The site on this NUDIX domain-containing protein from Alphaproteobacteria posed a problem of mixed chemistry. Aromatic and aliphatic side chains, many on loops, lay among acidic and basic ones, so covering a nonpolar patch also meant approaching a charge.

The target sequence: MTLGARGIVENESGEVLLVRHTYTRGLYLPGGGVERGETVMQALIRELAEEAGVRPHSDPEMVGIYSNHRVFRNDHVVLFRIPAGGWRECETDCAGEISEALWVNPLFPPGDATPGTKRRLAEVFAGGPNDGHW

The starting design, a 71-residue minibinder with three helices: SLSEAEIRELLIELSAAFLPQYEDPEDDDEFELAFDEALYEMKRKGLIRRNRRIPEDERRAIRAEVLRRMA

This is the structural model for those sequences.
Amino acid sequence: MTLGARGIVENESGEVLLVRHTYTRGLYLPGGGVERGETVMQALIRELAEEAGVRPHSDPEMVGIYSNHRVFRNDHVVLFRIPAGGWRECETDCAGEISEALWVNPLFPPGDATPGTKRRLAEVFAGGPNDGHW
Amino acid sequence: SLSEAEIRELLIELSAAFLPQYEDPEDDDEFELAFDEALYEMKRKGLIRRNRRIPEDERRAIRAEVLRRMA
Repeated sequence: MTLGARGIVENESGEVLLVRHTYTRGLYLPGGGVERGETVMQALIRELAEEAGVRPHSDPEMVGIYSNHRVFRNDHVVLFRIPAGGWRECETDCAGEISEALWVNPLFPPGDATPGTKRRLAEVFAGGPNDGHW
Repeated sequence: SLSEAEIRELLIELSAAFLPQYEDPEDDDEFELAFDEALYEMKRKGLIRRNRRIPEDERRAIRAEVLRRMA
């Protein structure tokens, strides 16, 4: 079984942060895998700092848990929300891995946001469905 | 760590799993997006090195196999 953690980071303009990696074309919510010995929250906080330069002031709010088993057997993703004013900027530690970081309107995400990213943004901001799958 | 054959097989399986999330699975651009998602997942899970590149001829062979399995 594997777990991932991803975060919806909001700014004061109501935008959310998406990231693009140098080795893929799609835009993703910042996050990554939970490593041995980490809690899900620790993994989220580490990945937000590394990929996005975001350090939450308090524990992010858990939105839900989603199965990714249609893609990767026994894989689950936990989604968190970090509201505007609930975080500060910090130095990233992912030079060469992240080609782009974008603030986007979550109601009209870019066309190259991945289908999973689009579904989660629609769920959280537009009342879109949640069937338990990422 | 995974062998080269295991990496190729997993890329085929994951690409095939992502591809139905796109509107036109036979569109080359949409295949590339699904393949990129497969590659992303493998790198994020530490199954291949983050700087690992998949040559274009291998990507084309993987696409052919994905489409063959989905037929």

All structures and binding effects were computed, and none was measured.

## Round 1: E32W

The binder bearing E32W was predicted to stick to the target about as well as the starting design, which remained the running best. On binder helix 2, E32 had lain against target R25 and formed a salt bridge with it, whereas tryptophan only grazed that arginine. This particular charge pair therefore seemed dispensable.

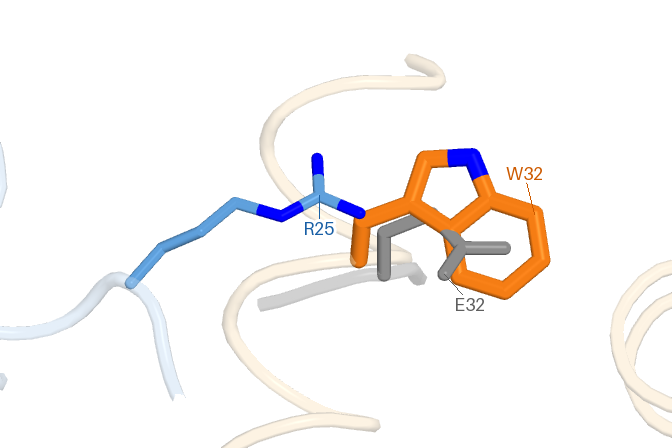
E32W beside target R25, with the old side chain in gray, the new one in orange and the target in blue. These views use one predicted model apiece and draw its polar contacts as dashes; the text goes by what most predictions agree on, which may be fewer bonds.

## Round 2: E41N

E41N was expected to weaken binding. The glutamate on helix 2 had sat near the like charge of target D75, and the neutral asparagine rested against target F72. Removing an apparent repulsion was not enough, perhaps because a short polar side chain made a poor neighbour for the aromatic ring.

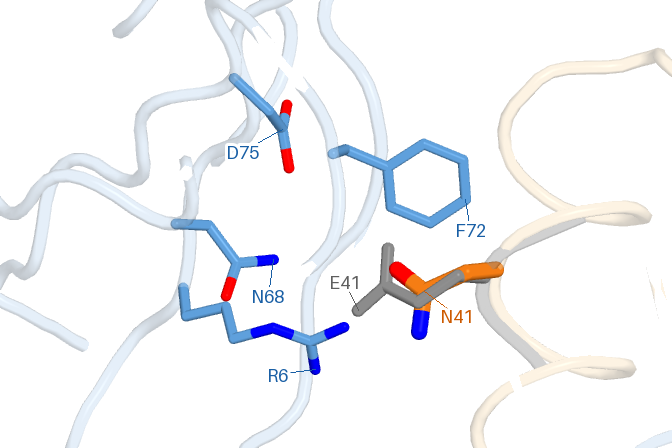
E41N among target R6, N68, F72 and D75.

## Round 3: L14M+Y22M+Y40W

Introducing L14M+Y22M+Y40W sharply lowered predicted binding, and the binder could not be placed reliably. Binder L14 on helix 1 had touched target V71 and F72, and Y22 in the following loop had met target P115. On helix 2, Y40 had hydrogen-bonded to target R6 while nestling among target R6, H21, T24 and Y28. Tryptophan is bulkier and lacks the hydroxyl, but the loss could not be assigned to one swap.

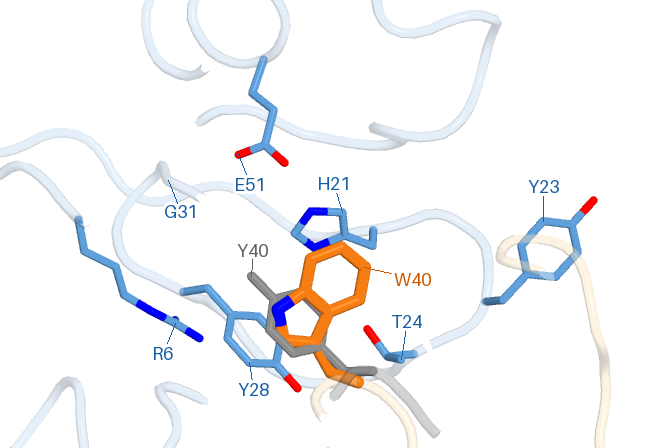
Y40W with target R6, H21, Y23, T24 and Y28.

## Round 4: Y40S

The binder bearing Y40S was predicted to stick far worse than the running best, and its position on the target became uncertain. Serine retained a hydroxyl but gave up the ring that had lain among target H21, T24 and Y28. This suggested that the site needed tyrosine's broad surface, its reach toward target R6, or both.

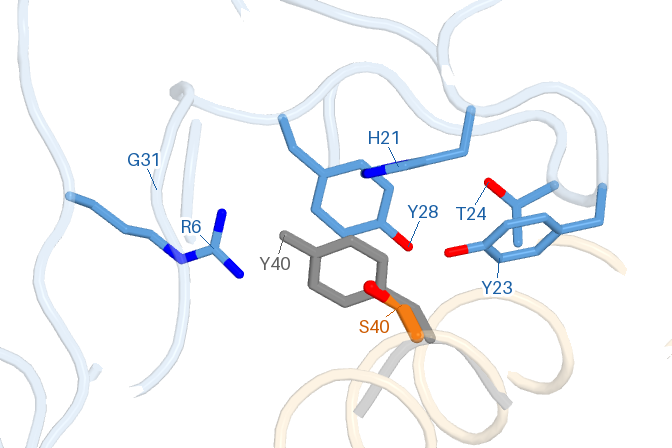
Y40S with target R6, H21, Y23, T24 and Y28.

## Round 5: R59L

R59L was expected to leave binding essentially as it was, and was not kept. The arginine on helix 3 had been close to the positive charge of target R25, while leucine made no lasting contact. Any repulsion there apparently cost little.

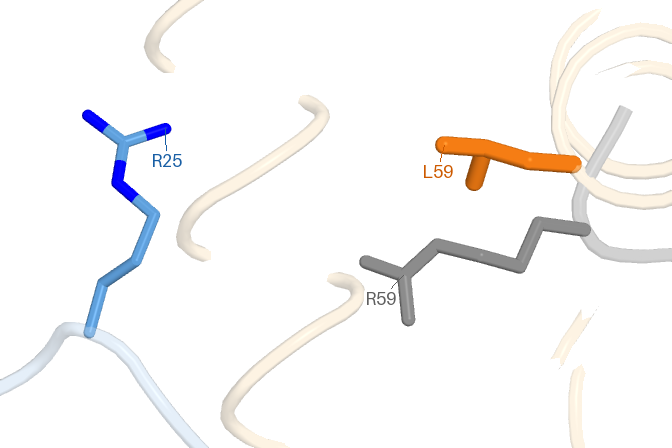
R59L and target R25.

## Round 6: E32L+Y40V+K45R

Introducing E32L+Y40V+K45R greatly lowered computed binding and left no dependable model of the complex. These helix 2 swaps removed the acid paired with target R25, the ring beside target R6, and a lysine that had touched target F72 and formed a salt bridge with target D75. Given Y40S, the missing tyrosine was the likeliest cause, though it was not isolated here.

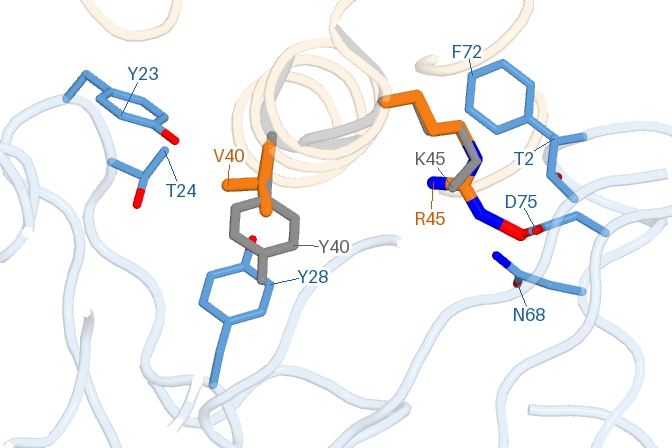
Y40V+K45R with target residues including Y23, Y28, F72 and D75.

## Round 7: E37N

The binder bearing E37N was predicted to stick worse than the running best. On helix 2, the glutamate's contact with target T114 gave way to a hydrogen bond with target Y28. A new hydrogen bond need not be a net gain, since both partners give up bonds to water, and this one apparently did not repay the lost contact or charge.

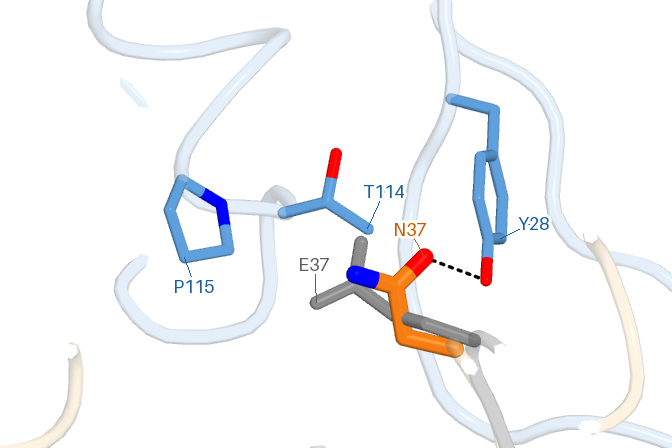
E37N near target Y28, T114 and P115.

## Round 8: K43V

K43V was expected to improve binding, and it became part of the running best. Both side chains leaned from helix 2 against target Y23, but with valine present, binder R50 also reached that tyrosine. A compact nonpolar group may have suited the ring better than a flexible, charged one, while leaving room for the arginine.

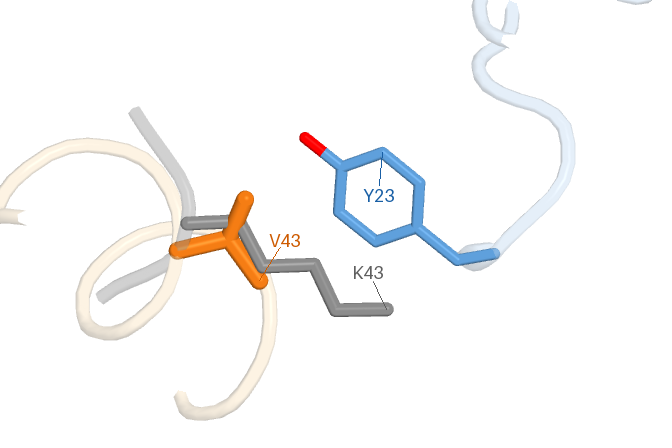
K43V beside target Y23.

## Round 9: Q21R

Introducing Q21R lowered predicted binding. The glutamine on helix 1 had touched target P115 and hydrogen-bonded to target R119. Arginine kept the proline contact and found a hydrogen bond to target N68, but put a positive charge beside R119. Trading a hydrogen bond for repulsion was a plausible cause, and binder K45 also lost a contact with target T2.

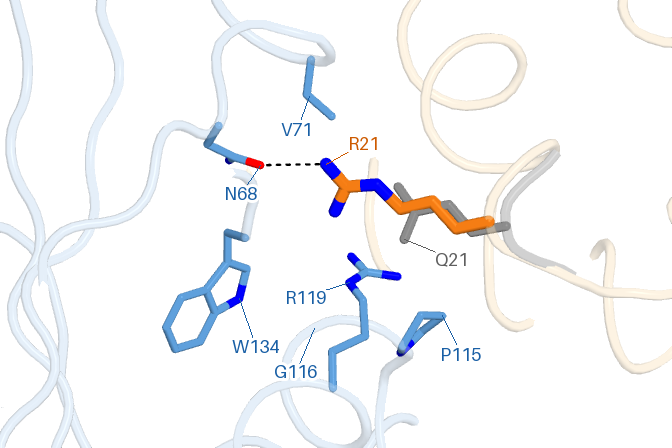
Q21R with target residues including N68, P115 and R119.

## Round 10: F18L

The binder bearing F18L was predicted to stick better than the running best, so the swap was carried forward with K43V. Leucine preserved the contact between helix 1 and target V71, and binder D36 gained packing against target R25. The smaller side chain may have let the binder settle more closely, although the local contact alone did not explain the gain.

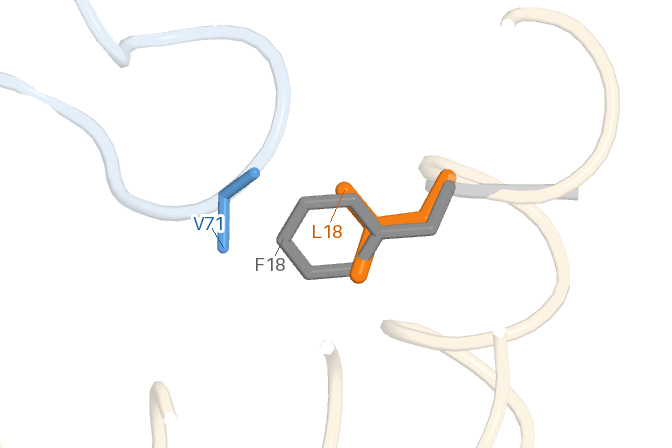
F18L beside target V71.

## Round 11: E58R

E58R was expected to weaken binding severely, with no trustworthy placement of the binder. The glutamate on helix 3 had made no consistent contact with the target, so the interface offered no explanation. The charge reversal might have disturbed the binder's own fold or its overall electrostatics.

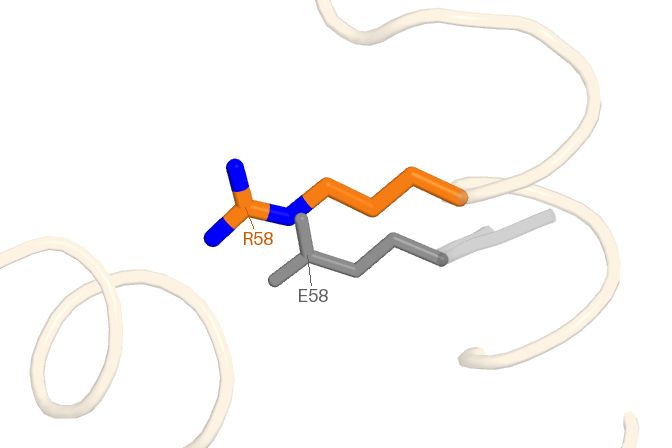
E58R, with no target residue close enough to be drawn.

## Round 12: E41D

Introducing E41D steeply lowered modelled binding and left the bound arrangement unresolved. In the running best, binder E41 now hydrogen-bonded to target N68 and touched target V71 and F72, while still lying near target D75. Aspartate kept the charge on a shorter chain. Together with E41N, this suggested that short polar residues offered too little nonpolar surface here.

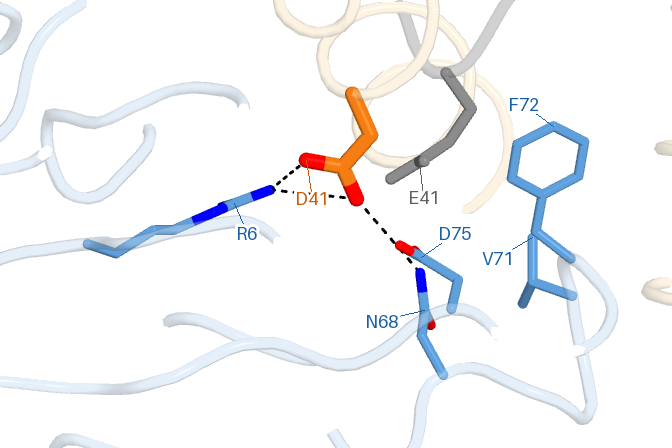
E41D among target R6, N68, V71, F72 and D75.

## Round 13: R44H

The binder bearing R44H was predicted to stick about as well as the running best, which stayed unchanged. R44 on helix 2 had initially bonded to the backbone of target G31 and paired with target E47 and E51. By now it paired with target D75, close to the like charge of target R6. Histidine instead hydrogen-bonded to target Y23. Binder E37 gained contact with target Y28, while binder D36 and Y40 lost packing against target R25 and Y23, respectively. The gains and losses seemed to cancel.

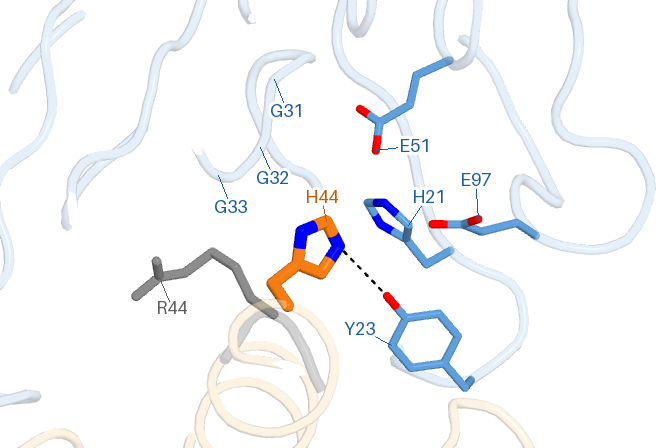
R44H with target residues including Y23, G31, E51 and E97.

## Round 14: L14E+D36R+R44K

L14E+D36R+R44K was expected to weaken binding greatly, and no reliable complex emerged. L14E put a charge where leucine had met nonpolar target V71 and F72. D36R reversed the charge of a helix 2 residue paired with target R25, whereas R44K conserved the charge facing target D75. The first two looked more damaging, but their effects could not be separated.

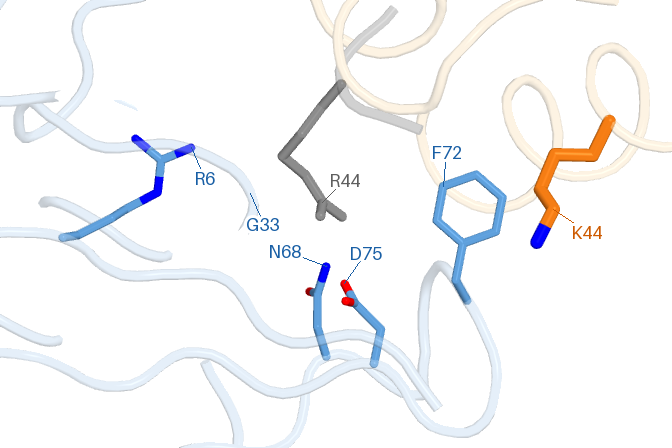
R44K laid onto the earlier design's pose, with target R6, G33, N68, F72 and D75.

## Round 15: D36N

Introducing D36N drastically lowered predicted binding, leaving the binder without a well-defined position. The aspartate had fitted against target T24 and R25, hydrogen-bonding to the arginine's backbone and forming a salt bridge with its side chain. Because asparagine is nearly the same size, the result pointed to the negative charge. Binder E32 and D36 thus shared a salt-bridge partner but appeared very unequal in importance.

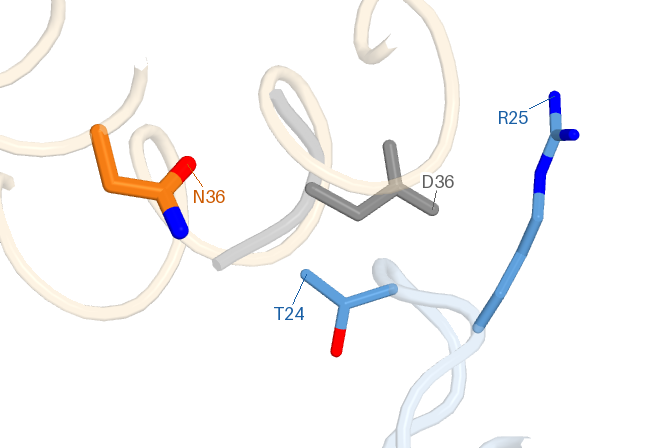
D36N laid onto the earlier design's pose, with target T24 and R25.

## Round 16: E37N+E41I+R44Q

The binder bearing E37N+E41I+R44Q was predicted to stick better than the running best, and all three helix 2 swaps were kept. Binder N37 left target T114 to lie against target Y28 and hydrogen-bond with it. Binder I41 presented a nonpolar side chain to target F72, with no acid beside target D75. Binder Q44 hydrogen-bonded to target Y23, giving up both the salt bridge to target D75 and the like charge near target R6.

Neutral side chains may have suited this aromatic stretch better, but no single swap could take the credit. E37N alone had hurt an earlier design, so it was either outweighed here or helpful only in its new surroundings.

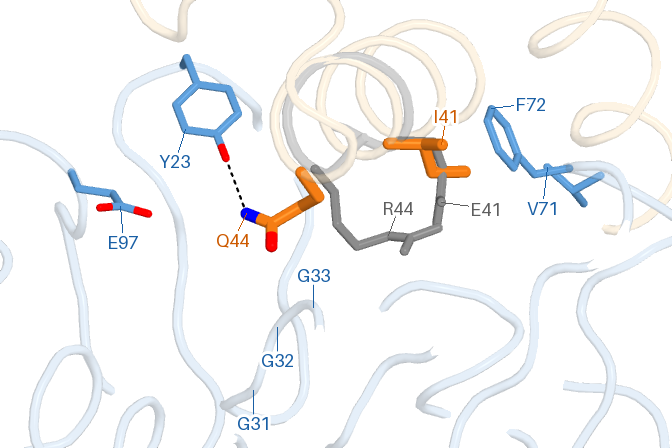
R44Q+E41I with target residues including Y23, V71, F72 and E97.

## Round 17: L14Q

L14Q was expected to weaken binding. Glutamine still touched target V71, as leucine had, and binder A17 gained a contact with the same valine. The extra contact did not compensate, probably because a polar amide is costly to bury against hydrocarbon.

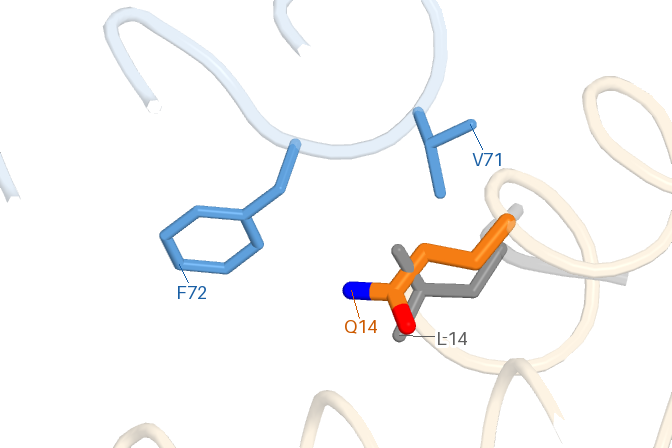
L14Q beside target V71 and F72.

## Round 18: D29E+D57A+A71Q

Introducing D29E+D57A+A71Q left predicted binding about the same, and the swaps were not kept. None of the original residues had held a steady contact. The longer E29 on helix 2 just brushed target R25, while A57 on helix 3 and Q71 at the binder's end stayed out of the interface.

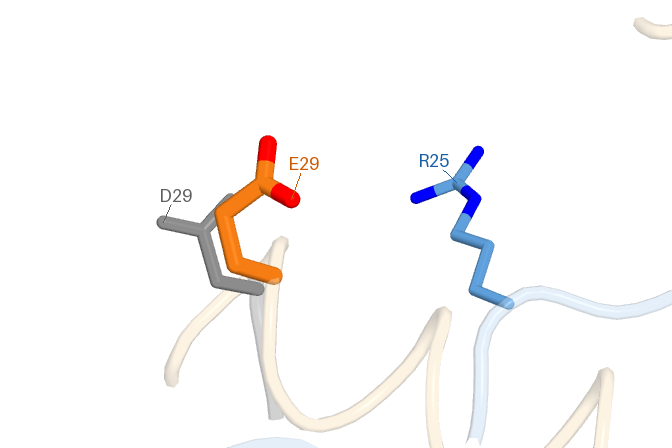
D29E and target R25.

## What the predictions favored

The best design carried F18L+E37N+E41I+K43V+R44Q and was predicted to bind far better than the start, with a confidently modelled interface.

Its sequence: SLSEAEIRELLIELSAALLPQYEDPEDDDEFELAFDNALYIMVQKGLIRRNRRIPEDERRAIRAEVLRRMA

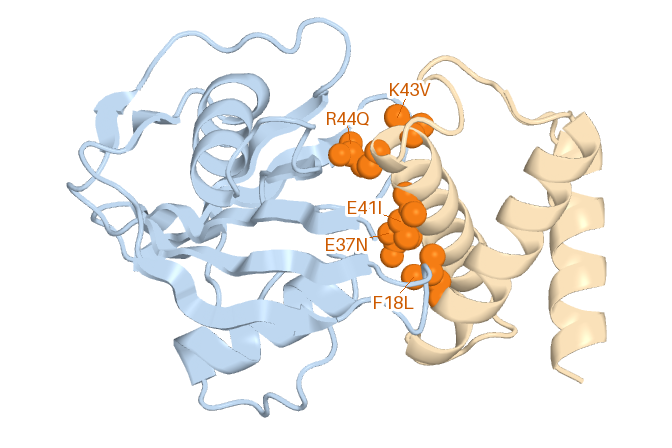
The final complex, with the target in pale blue, the binder in pale orange and the side chains that differ from the start as orange spheres.

The predictions favored two anchors on binder helix 2: an aspartate at 36 to engage target R25, and a tyrosine at 40 among target R6, H21, Y23 and Y28. Around these they favored aliphatic side chains, with leucines at binder 14 and 18 against target V71 and valine at binder 43 against target Y23. Binder N37, I41 and Q44 were supported as a set, facing target Y28, F72 and Y23, respectively. A neutral hydrogen-bonding residue at binder 21 suited target R119. Binder Y22, K45, L47 and R50 also lined the interface but were never tested alone.

The predictions argued against shrinking binder Y40, neutralizing D36, making position 14 polar, placing a short polar residue at 41, or putting arginine at 21 or 58. The substitutions tried at binder 29, 57, 59 and 71, along with tryptophan at 32, were tolerated, making those positions the likeliest to accept further change.